The starting design was a nanobody of 123 residues, set against the toxin HigB-2 from Endozoicomonadaceae with all three of its binding loops in contact. Every structure and every verdict on binding here came from computation, and none from measurement.

Target sequence: MEFVEASIFTKIITQLMSDDDYRAMQEAMIAQPDIGSVIKATGGLRKFRWKLGDSGKRGGVRTIYYWQVSEETFYMLYAYTKNRQKDLTSAEKKVLSELAREFCNE

Starting design: EVQLVESGGGLVQPGGSLRLSCAASGFLVVLYYLSWVRQAPGKGLEWVATINQDGSDTDYVDSVKGRFTISRDNAKKSLYLQMNSLRAEDTAVYYCAAGVSGEPLRGGGFDYRGQGTLVTVSS

Residues are numbered sequentially along each chain, not by an antibody scheme, and belong to the binder unless marked as the target's.

CDR1 lay on a largely hydrophobic, helical surface. Leu28 rested on target Val95 and Leu99, Val30 on target Val95, and Tyr32 on target Ile8. Leu31 sat among target Ile8, Tyr78, Glu92, Val95 and Leu96, and both its backbone and Gln53 of CDR2 hydrogen-bonded to target Tyr78. In CDR3, Val100 packed against target Ile8, Lys11 and Ile12 and made a backbone hydrogen bond to target Arg84, while Asp111 and Tyr112 met target Lys11.

Each variant was made from the best design so far, called the parent, and compared with it.

## Variant 1: positions 30, 53 and 54

Val30→Tyr, Gln53→Tyr and Asp54→His replaced residues that had respectively packed against target Val95, hydrogen-bonded to target Tyr78 and grazed target Thr89. The binder ended up with far worse predicted binding. No reliable bound arrangement emerged. Three rings may have crowded the interface, though none could be blamed individually.

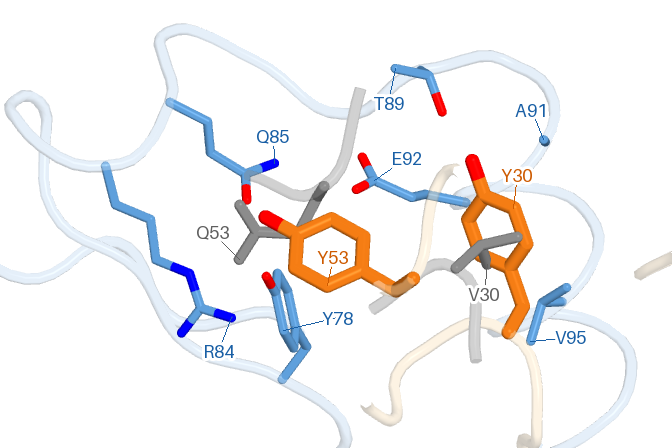
Val30→Tyr and Gln53→Tyr near target Tyr78, Glu92 and Val95, with old side chains gray, new ones orange and target residues blue. The close-ups each come from a single predicted structure, whose polar contacts are dashed; some don't hold up in repeat predictions, and the text doesn't count them.

## Variant 2: positions 32, 54 and 112

Tyr32→Val, Asp54→Ser and Tyr112→Gln altered the packing on target Ile8, the faint contact with target Thr89 and the hydrogen bond to target Lys11. This variant was predicted to bind far worse. Its position on the target became uncertain, perhaps through the loss of one or both tyrosines.

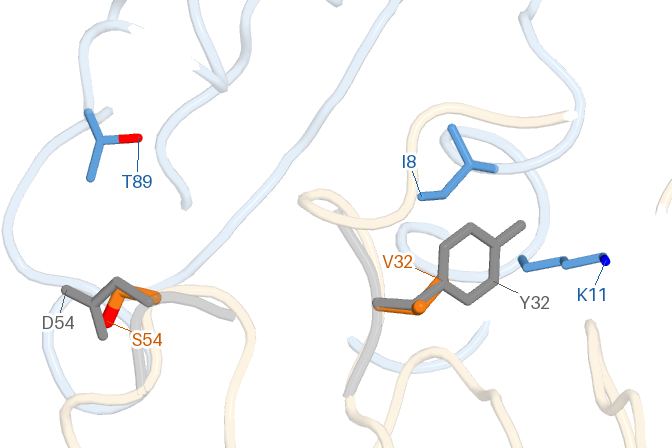
Asp54→Ser and Tyr32→Val laid onto the parent's pose, near target Ile8, Lys11 and Thr89.

## Variant 3: position 32

Tyr32→Gln exchanged the ring lying on target Ile8 for a flexible amide. On this prediction, the edit would make binding far weaker. One change was enough to leave the complex poorly defined, which suggested that a polar chain could not replace the broad face tyrosine offered to isoleucine.

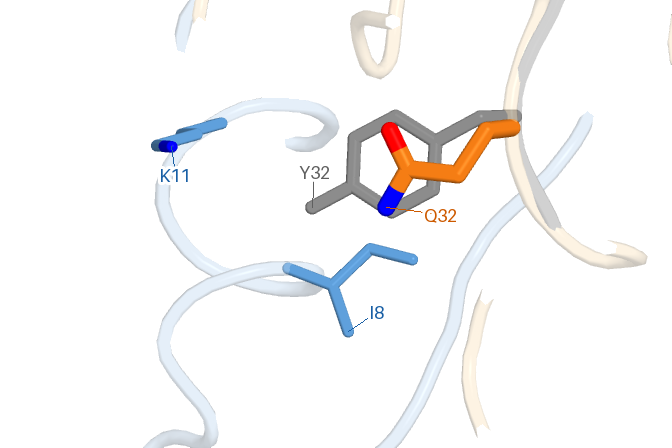
Tyr32→Gln beside target Ile8 and Lys11.

## Variant 4: positions 32 and 33

Tyr32→Val and Tyr33→Leu put aliphatic side chains where one ring had covered target Ile8 and the next had brushed target Arg84. With these edits, the modelled association seemed to deteriorate sharply. No contacts could be trusted. Hydrophobicity alone apparently did not substitute for the pair of tyrosines.

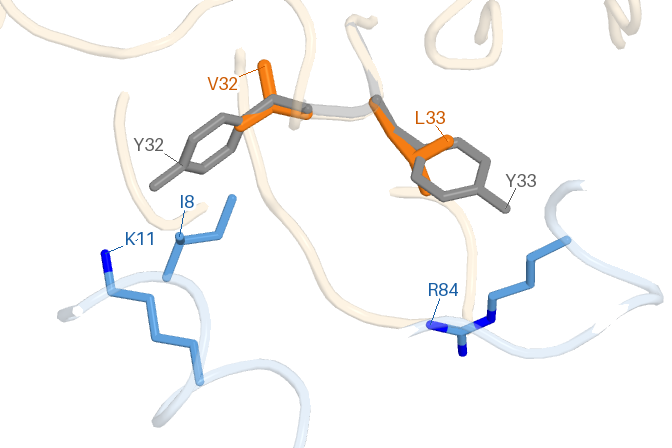
Tyr32→Val and Tyr33→Leu laid onto the parent's pose, near target Ile8, Lys11 and Arg84.

## Variant 5: position 30

Val30→Ile added one carbon to the side chain resting on target Val95. Predicted binding improved, and this variant became the parent.

Ile30 kept that contact and also reached target Ala91 and Glu92, on the neighboring helical turn. Isoleucine retains valine's branching near the backbone but extends farther, so it probably covered more of the helix at little cost to the loop. The gain came although Gln53 lost its hydrogen bond to target Tyr78.

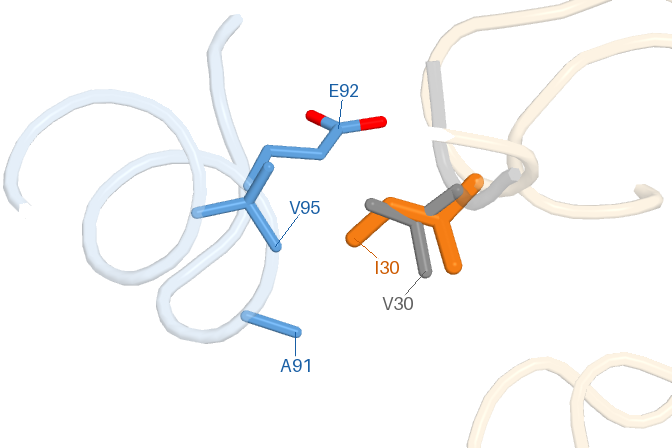
Val30→Ile against target Ala91, Glu92 and Val95.

## Variant 6: positions 30 and 32

Ile30→Val shortened the side chain spanning target Ala91, Glu92 and Val95, and Tyr32→Arg replaced the ring on target Ile8. The binder ended up far worse in predicted binding, and could not be placed with confidence. Since it differed from the starting design only by Arg32, the likely trouble was a charged, flexible chain facing a nonpolar partner.

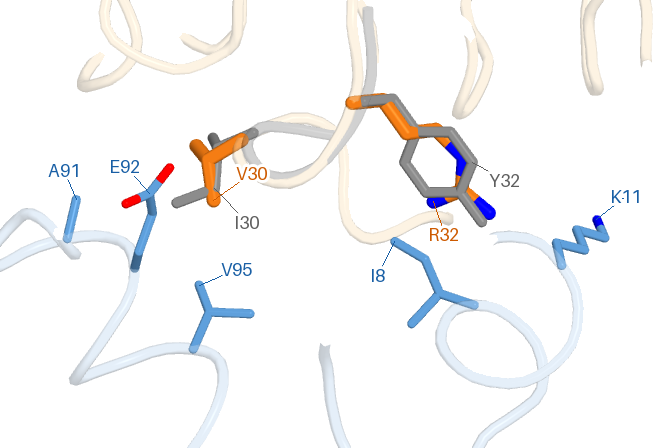
Ile30→Val and Tyr32→Arg near target Ile8, Ala91, Glu92 and Val95.

## Variant 7: position 32

Tyr32→Val, now made alone, offered target Ile8 a small branched side chain in place of the ring. The variant was computed to bind far worse. It had no dependable pose, and valine may simply have been too short. This edit could by itself have accounted for the losses in variants 2 and 4, leaving its companions there unjudged.

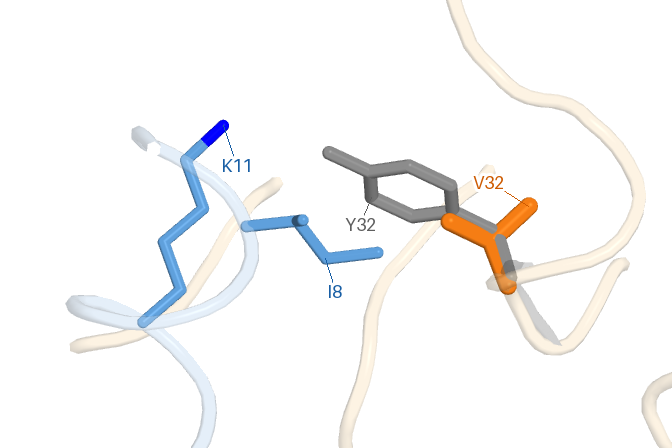
Tyr32→Val laid onto the parent's pose, beside target Ile8 and Lys11.

## Variant 8: positions 27 and 102

Phe27→Trp in CDR1 and Gly102→Arg in CDR3 enlarged two residues that had made no consistent contact with the target. On this prediction, the pair would make binding stronger, and both were carried forward.

Trp27 only grazed target Val95, and Arg102 only grazed target Asn83. Packing shifted nearby, with Leu31 gaining contact with target Val95 and Leu28 letting go of target Val95 and Leu99. These contacts did not clearly explain the gain, and neither edit could be credited alone.

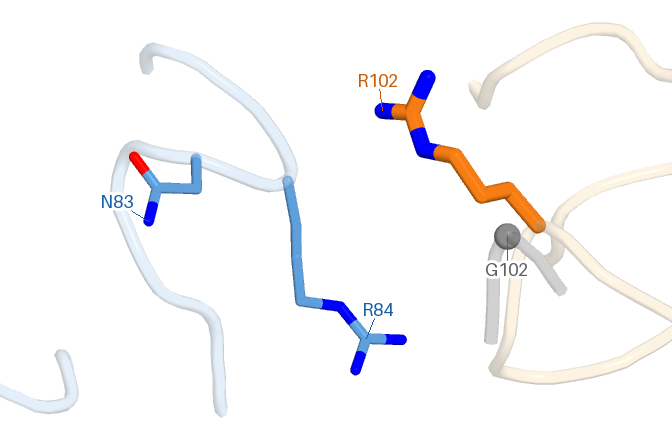
Gly102→Arg near target Asn83 and Arg84.

## Variant 9: position 111

Asp111→Pro replaced the acidic residue lying against target Lys11. With this edit, the predicted association seemed to deteriorate greatly, and no well-defined complex remained. Proline removes both the negative charge and a backbone hydrogen-bond donor, and restricts the chain, so either lost attraction to the lysine or a distorted CDR3 could have been responsible.

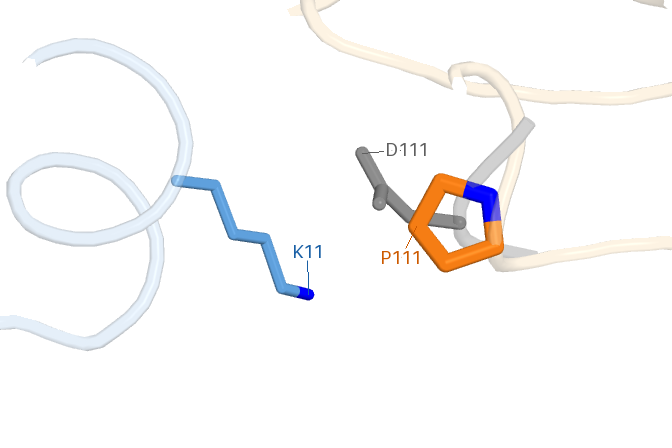
Asp111→Pro laid onto the parent's pose, beside target Lys11.

## Variant 10: positions 30, 53 and 102

Ile30→His, Gln53→Lys and Arg102→Asp came together. Ile30 had covered target Ala91, Glu92 and Val95, Gln53 had lightly touched target Tyr78, Arg84, Gln85 and Glu92, and Arg102 had brushed target Asn83. Predicted binding worsened severely, and the placement became unreliable. Poorer hydrophobic packing or a lysine near target Arg84 may have contributed, but the effects could not be separated.

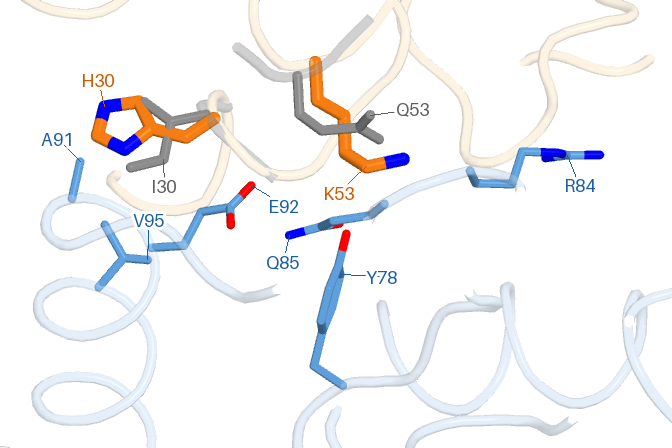
Ile30→His and Gln53→Lys near target Tyr78, Arg84, Glu92 and Val95.

## Variant 11: positions 54 and 111

Asp54→Thr and Asp111→Tyr removed two carboxylates, the first without a steady partner in this parent and the second against target Lys11. The binder ended up with far weaker modelled binding and no trustworthy interface. Alongside variant 9, this hinted that the lysine favored an acidic neighbor, although the change at position 54 could also have mattered.

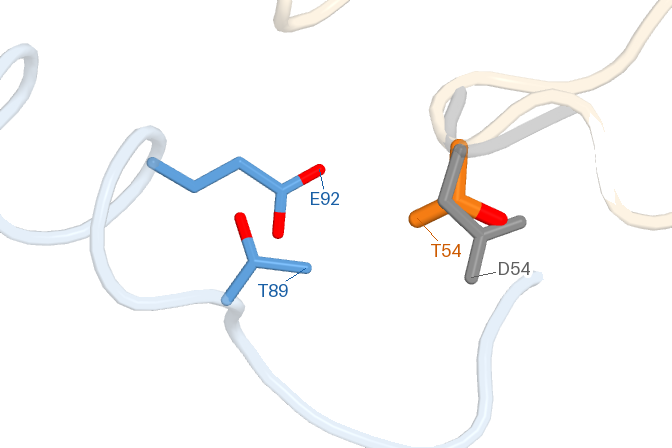
Asp54→Thr laid onto the parent's pose, near target Thr89 and Glu92.

## Variant 12: position 32

Tyr32→Leu replaced the ring on target Ile8 with a hydrophobic side chain longer than valine. This variant was predicted to bind far worse, and its pose was unresolved. Glutamine, valine and leucine had each fallen short alone, so the requirement seemed more specific than hydrophobicity. Tyrosine's flat ring, its hydroxyl or its support of the loop might have been needed.

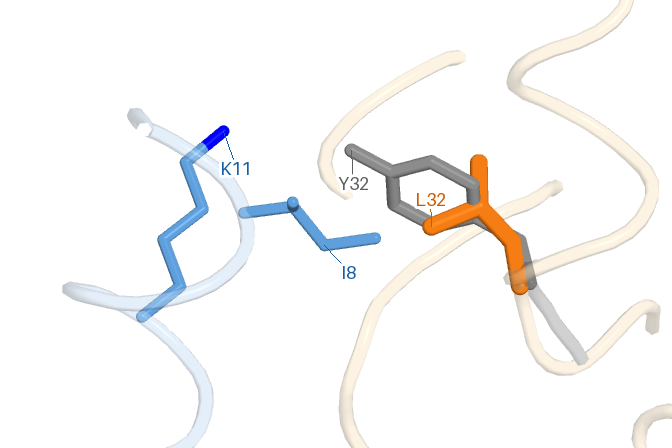
Tyr32→Leu beside target Ile8 and Lys11.

## Variant 13: position 30

Ile30→Arg put a long cationic side chain where isoleucine had touched target Ala91, Glu92 and Val95. On this prediction, the edit would make binding weaker.

Arg30 still lay on target Ala91 and Val95, but lost the contact with target Glu92 and formed no salt bridge to it. Trp27 gained packing on target Val95, Glu98 and Leu99, while Leu31 drew away from target Leu96. The added contacts at the edge apparently did not repay a looser fit at the center.

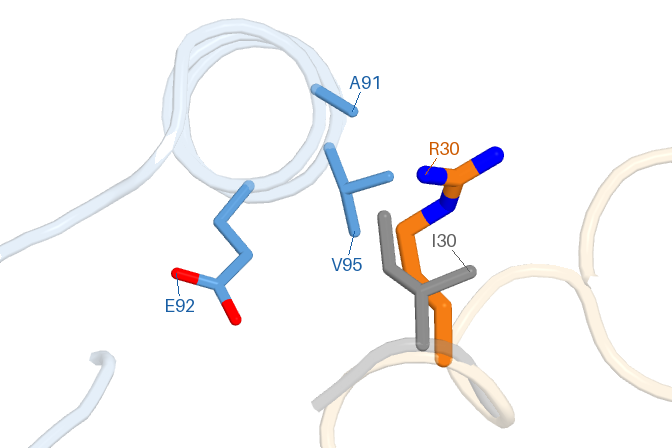
Ile30→Arg against target Ala91, Glu92 and Val95.

## Variant 14: positions 33, 104 and 106

Tyr33→Asp replaced a ring that in this parent packed against target Arg84, while Pro104→Ser and Arg106→Lys changed CDR3 residues with no regular target contact. With these edits, the predicted association seemed to improve greatly, and all three passed into the new parent.

Asp33 formed a salt bridge with target Arg84, and Ser104 hydrogen-bonded to target Gln15, whereas Lys106 found no steady partner. Two unedited residues also gained hydrogen bonds, Ser101 to target Gln15 and Gln53 to target Gln85. A carboxylate complements arginine in both charge and geometry, and removing proline may have let CDR3 settle against the helix. Both explanations were plausible, but no edit was tested alone.

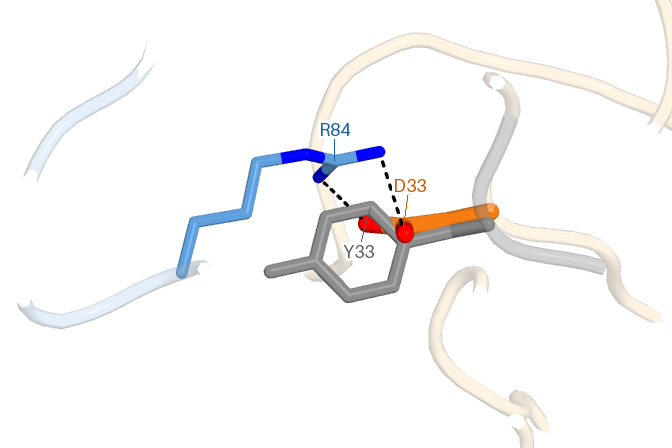
Tyr33→Asp beside target Arg84.

## Variant 15: positions 30, 32 and 33

Ile30→Val, Tyr32→Leu and Asp33→Tyr changed the packing around target Val95, the ring on target Ile8 and the salt bridge to target Arg84. Computed binding worsened drastically, leaving no credible pose. Leu32 had caused a large loss by itself in variant 12, so this result could not reveal the worth of the salt bridge.

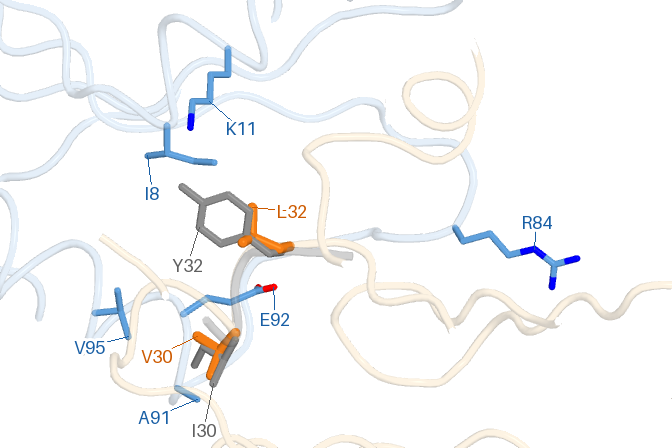
Ile30→Val and Tyr32→Leu near target Ile8, Arg84, Glu92 and Val95.

## Variant 16: position 30

Ile30→Val alone trimmed the side chain covering target Ala91, Glu92 and Val95. The binder ended up with worse predicted binding. Of those contacts, Val30 kept only target Val95. This mirrored variant 5 in a different background and supported the inference that isoleucine's extra reach along the helix was useful.

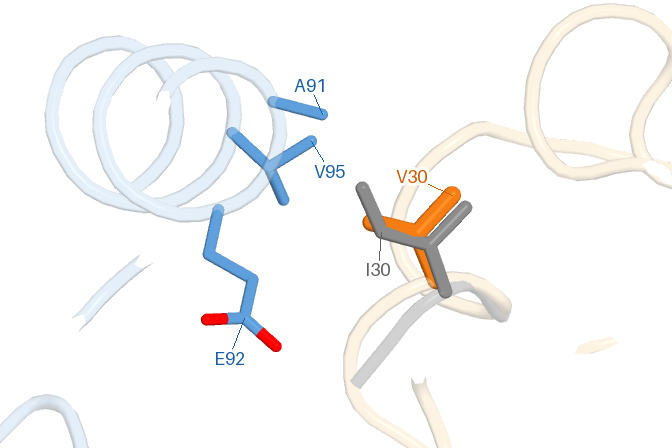
Ile30→Val against target Ala91, Glu92 and Val95.

## Variant 17: position 31

Leu31→Trp enlarged the residue nestled among target Ile8, Tyr78, Glu92, Val95 and Leu96, with its backbone now hydrogen-bonded to target Arg84. This variant was expected to bind far worse. The model gave no firm placement, probably because a pocket that fitted leucine had no room for an indole.

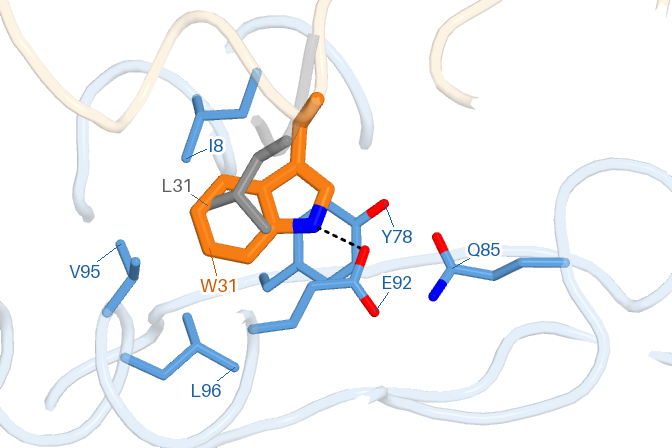
Leu31→Trp among target Ile8, Tyr78, Glu92, Val95 and Leu96.

## Variant 18: positions 53, 104 and 111

Gln53→Asp, Ser104→Arg and Asp111→Leu changed three polar residues. Gln53 had leaned on target Arg84 and hydrogen-bonded to target Gln85, Ser104 had bonded to target Gln15, and Asp111 had lain against target Lys11. On this prediction, the edits would make binding far weaker. New contacts could not be assigned, and the disruption of any of these pairings might have been responsible.

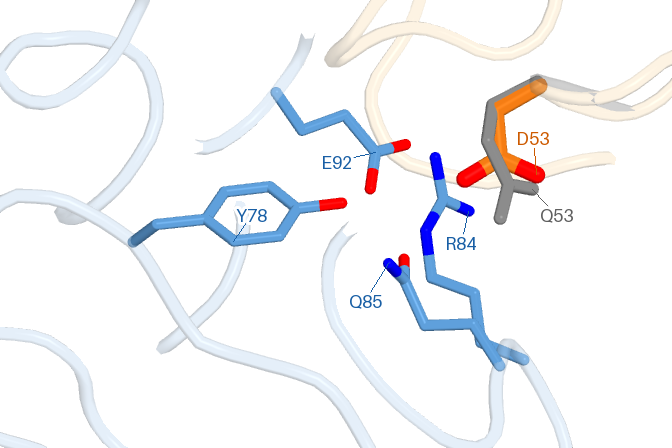
Gln53→Asp laid onto the parent's pose, near target Tyr78, Arg84, Gln85 and Glu92.

## Variant 19: positions 31, 33 and 101

Leu31→Arg, Asp33→Asn and Ser101→Lys altered the occupant of the pocket between target Ile8 and Leu96, the salt bridge to target Arg84 and a hydrogen bond to target Gln15. With these edits, the modelled association seemed to deteriorate steeply, and no convincing complex formed. A charge in a mostly nonpolar pocket was a likely cost, though the other edits may have added to it.

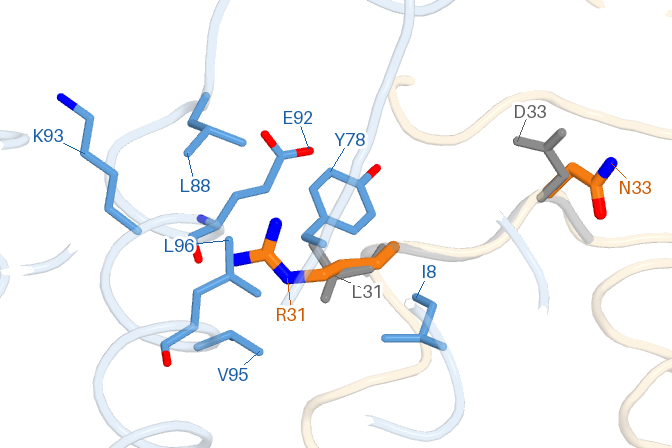
Leu31→Arg and Asp33→Asn laid onto the parent's pose, near target Ile8, Tyr78, Glu92, Val95 and Leu96.

## The final design

Variant 14 was the best overall, with far better predicted binding than the starting design and a confidently modelled interface. It carried Phe27→Trp, Val30→Ile, Tyr33→Asp, Gly102→Arg, Pro104→Ser and Arg106→Lys.

Final design: EVQLVESGGGLVQPGGSLRLSCAASGWLVILYDLSWVRQAPGKGLEWVATINQDGSDTDYVDSVKGRFTISRDNAKKSLYLQMNSLRAEDTAVYYCAAGVSRESLKGGGFDYRGQGTLVTVSS

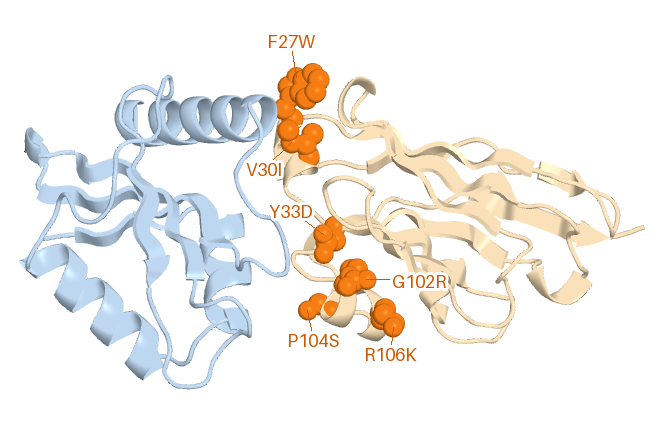
The whole final complex, with the target pale blue, the binder pale orange and side chains that differ from the start as orange spheres.

## What the target favored

The predictions favored a closely fitted CDR1: isoleucine at position 30 along target Ala91, Glu92 and Val95, leucine at 31 in the pocket lined by target Ile8, Tyr78 and Leu96, and tyrosine at 32 on target Ile8. Single edits supported each of these choices. Val100, never varied, added packing on target Lys11 and Ile12 and a backbone hydrogen bond to target Arg84.

Around that core, the predictions favored matched polar partners. Asp33 paired with target Arg84, Gln53 with target Gln85, the small hydroxyl side chains of Ser101 and Ser104 with target Gln15, and Asp111 and Tyr112 with target Lys11. These preferences rested mostly on combined edits and were less certain individually, as was the benefit of Trp27 and Arg102 at the rim.

The changes to avoid, on these predictions, were valine or arginine at position 30, a residue as bulky as tryptophan at 31, and proline at 111. The most consistent warning concerned Tyr32, where every replacement tried was nonaromatic and each came with a large predicted loss of binding.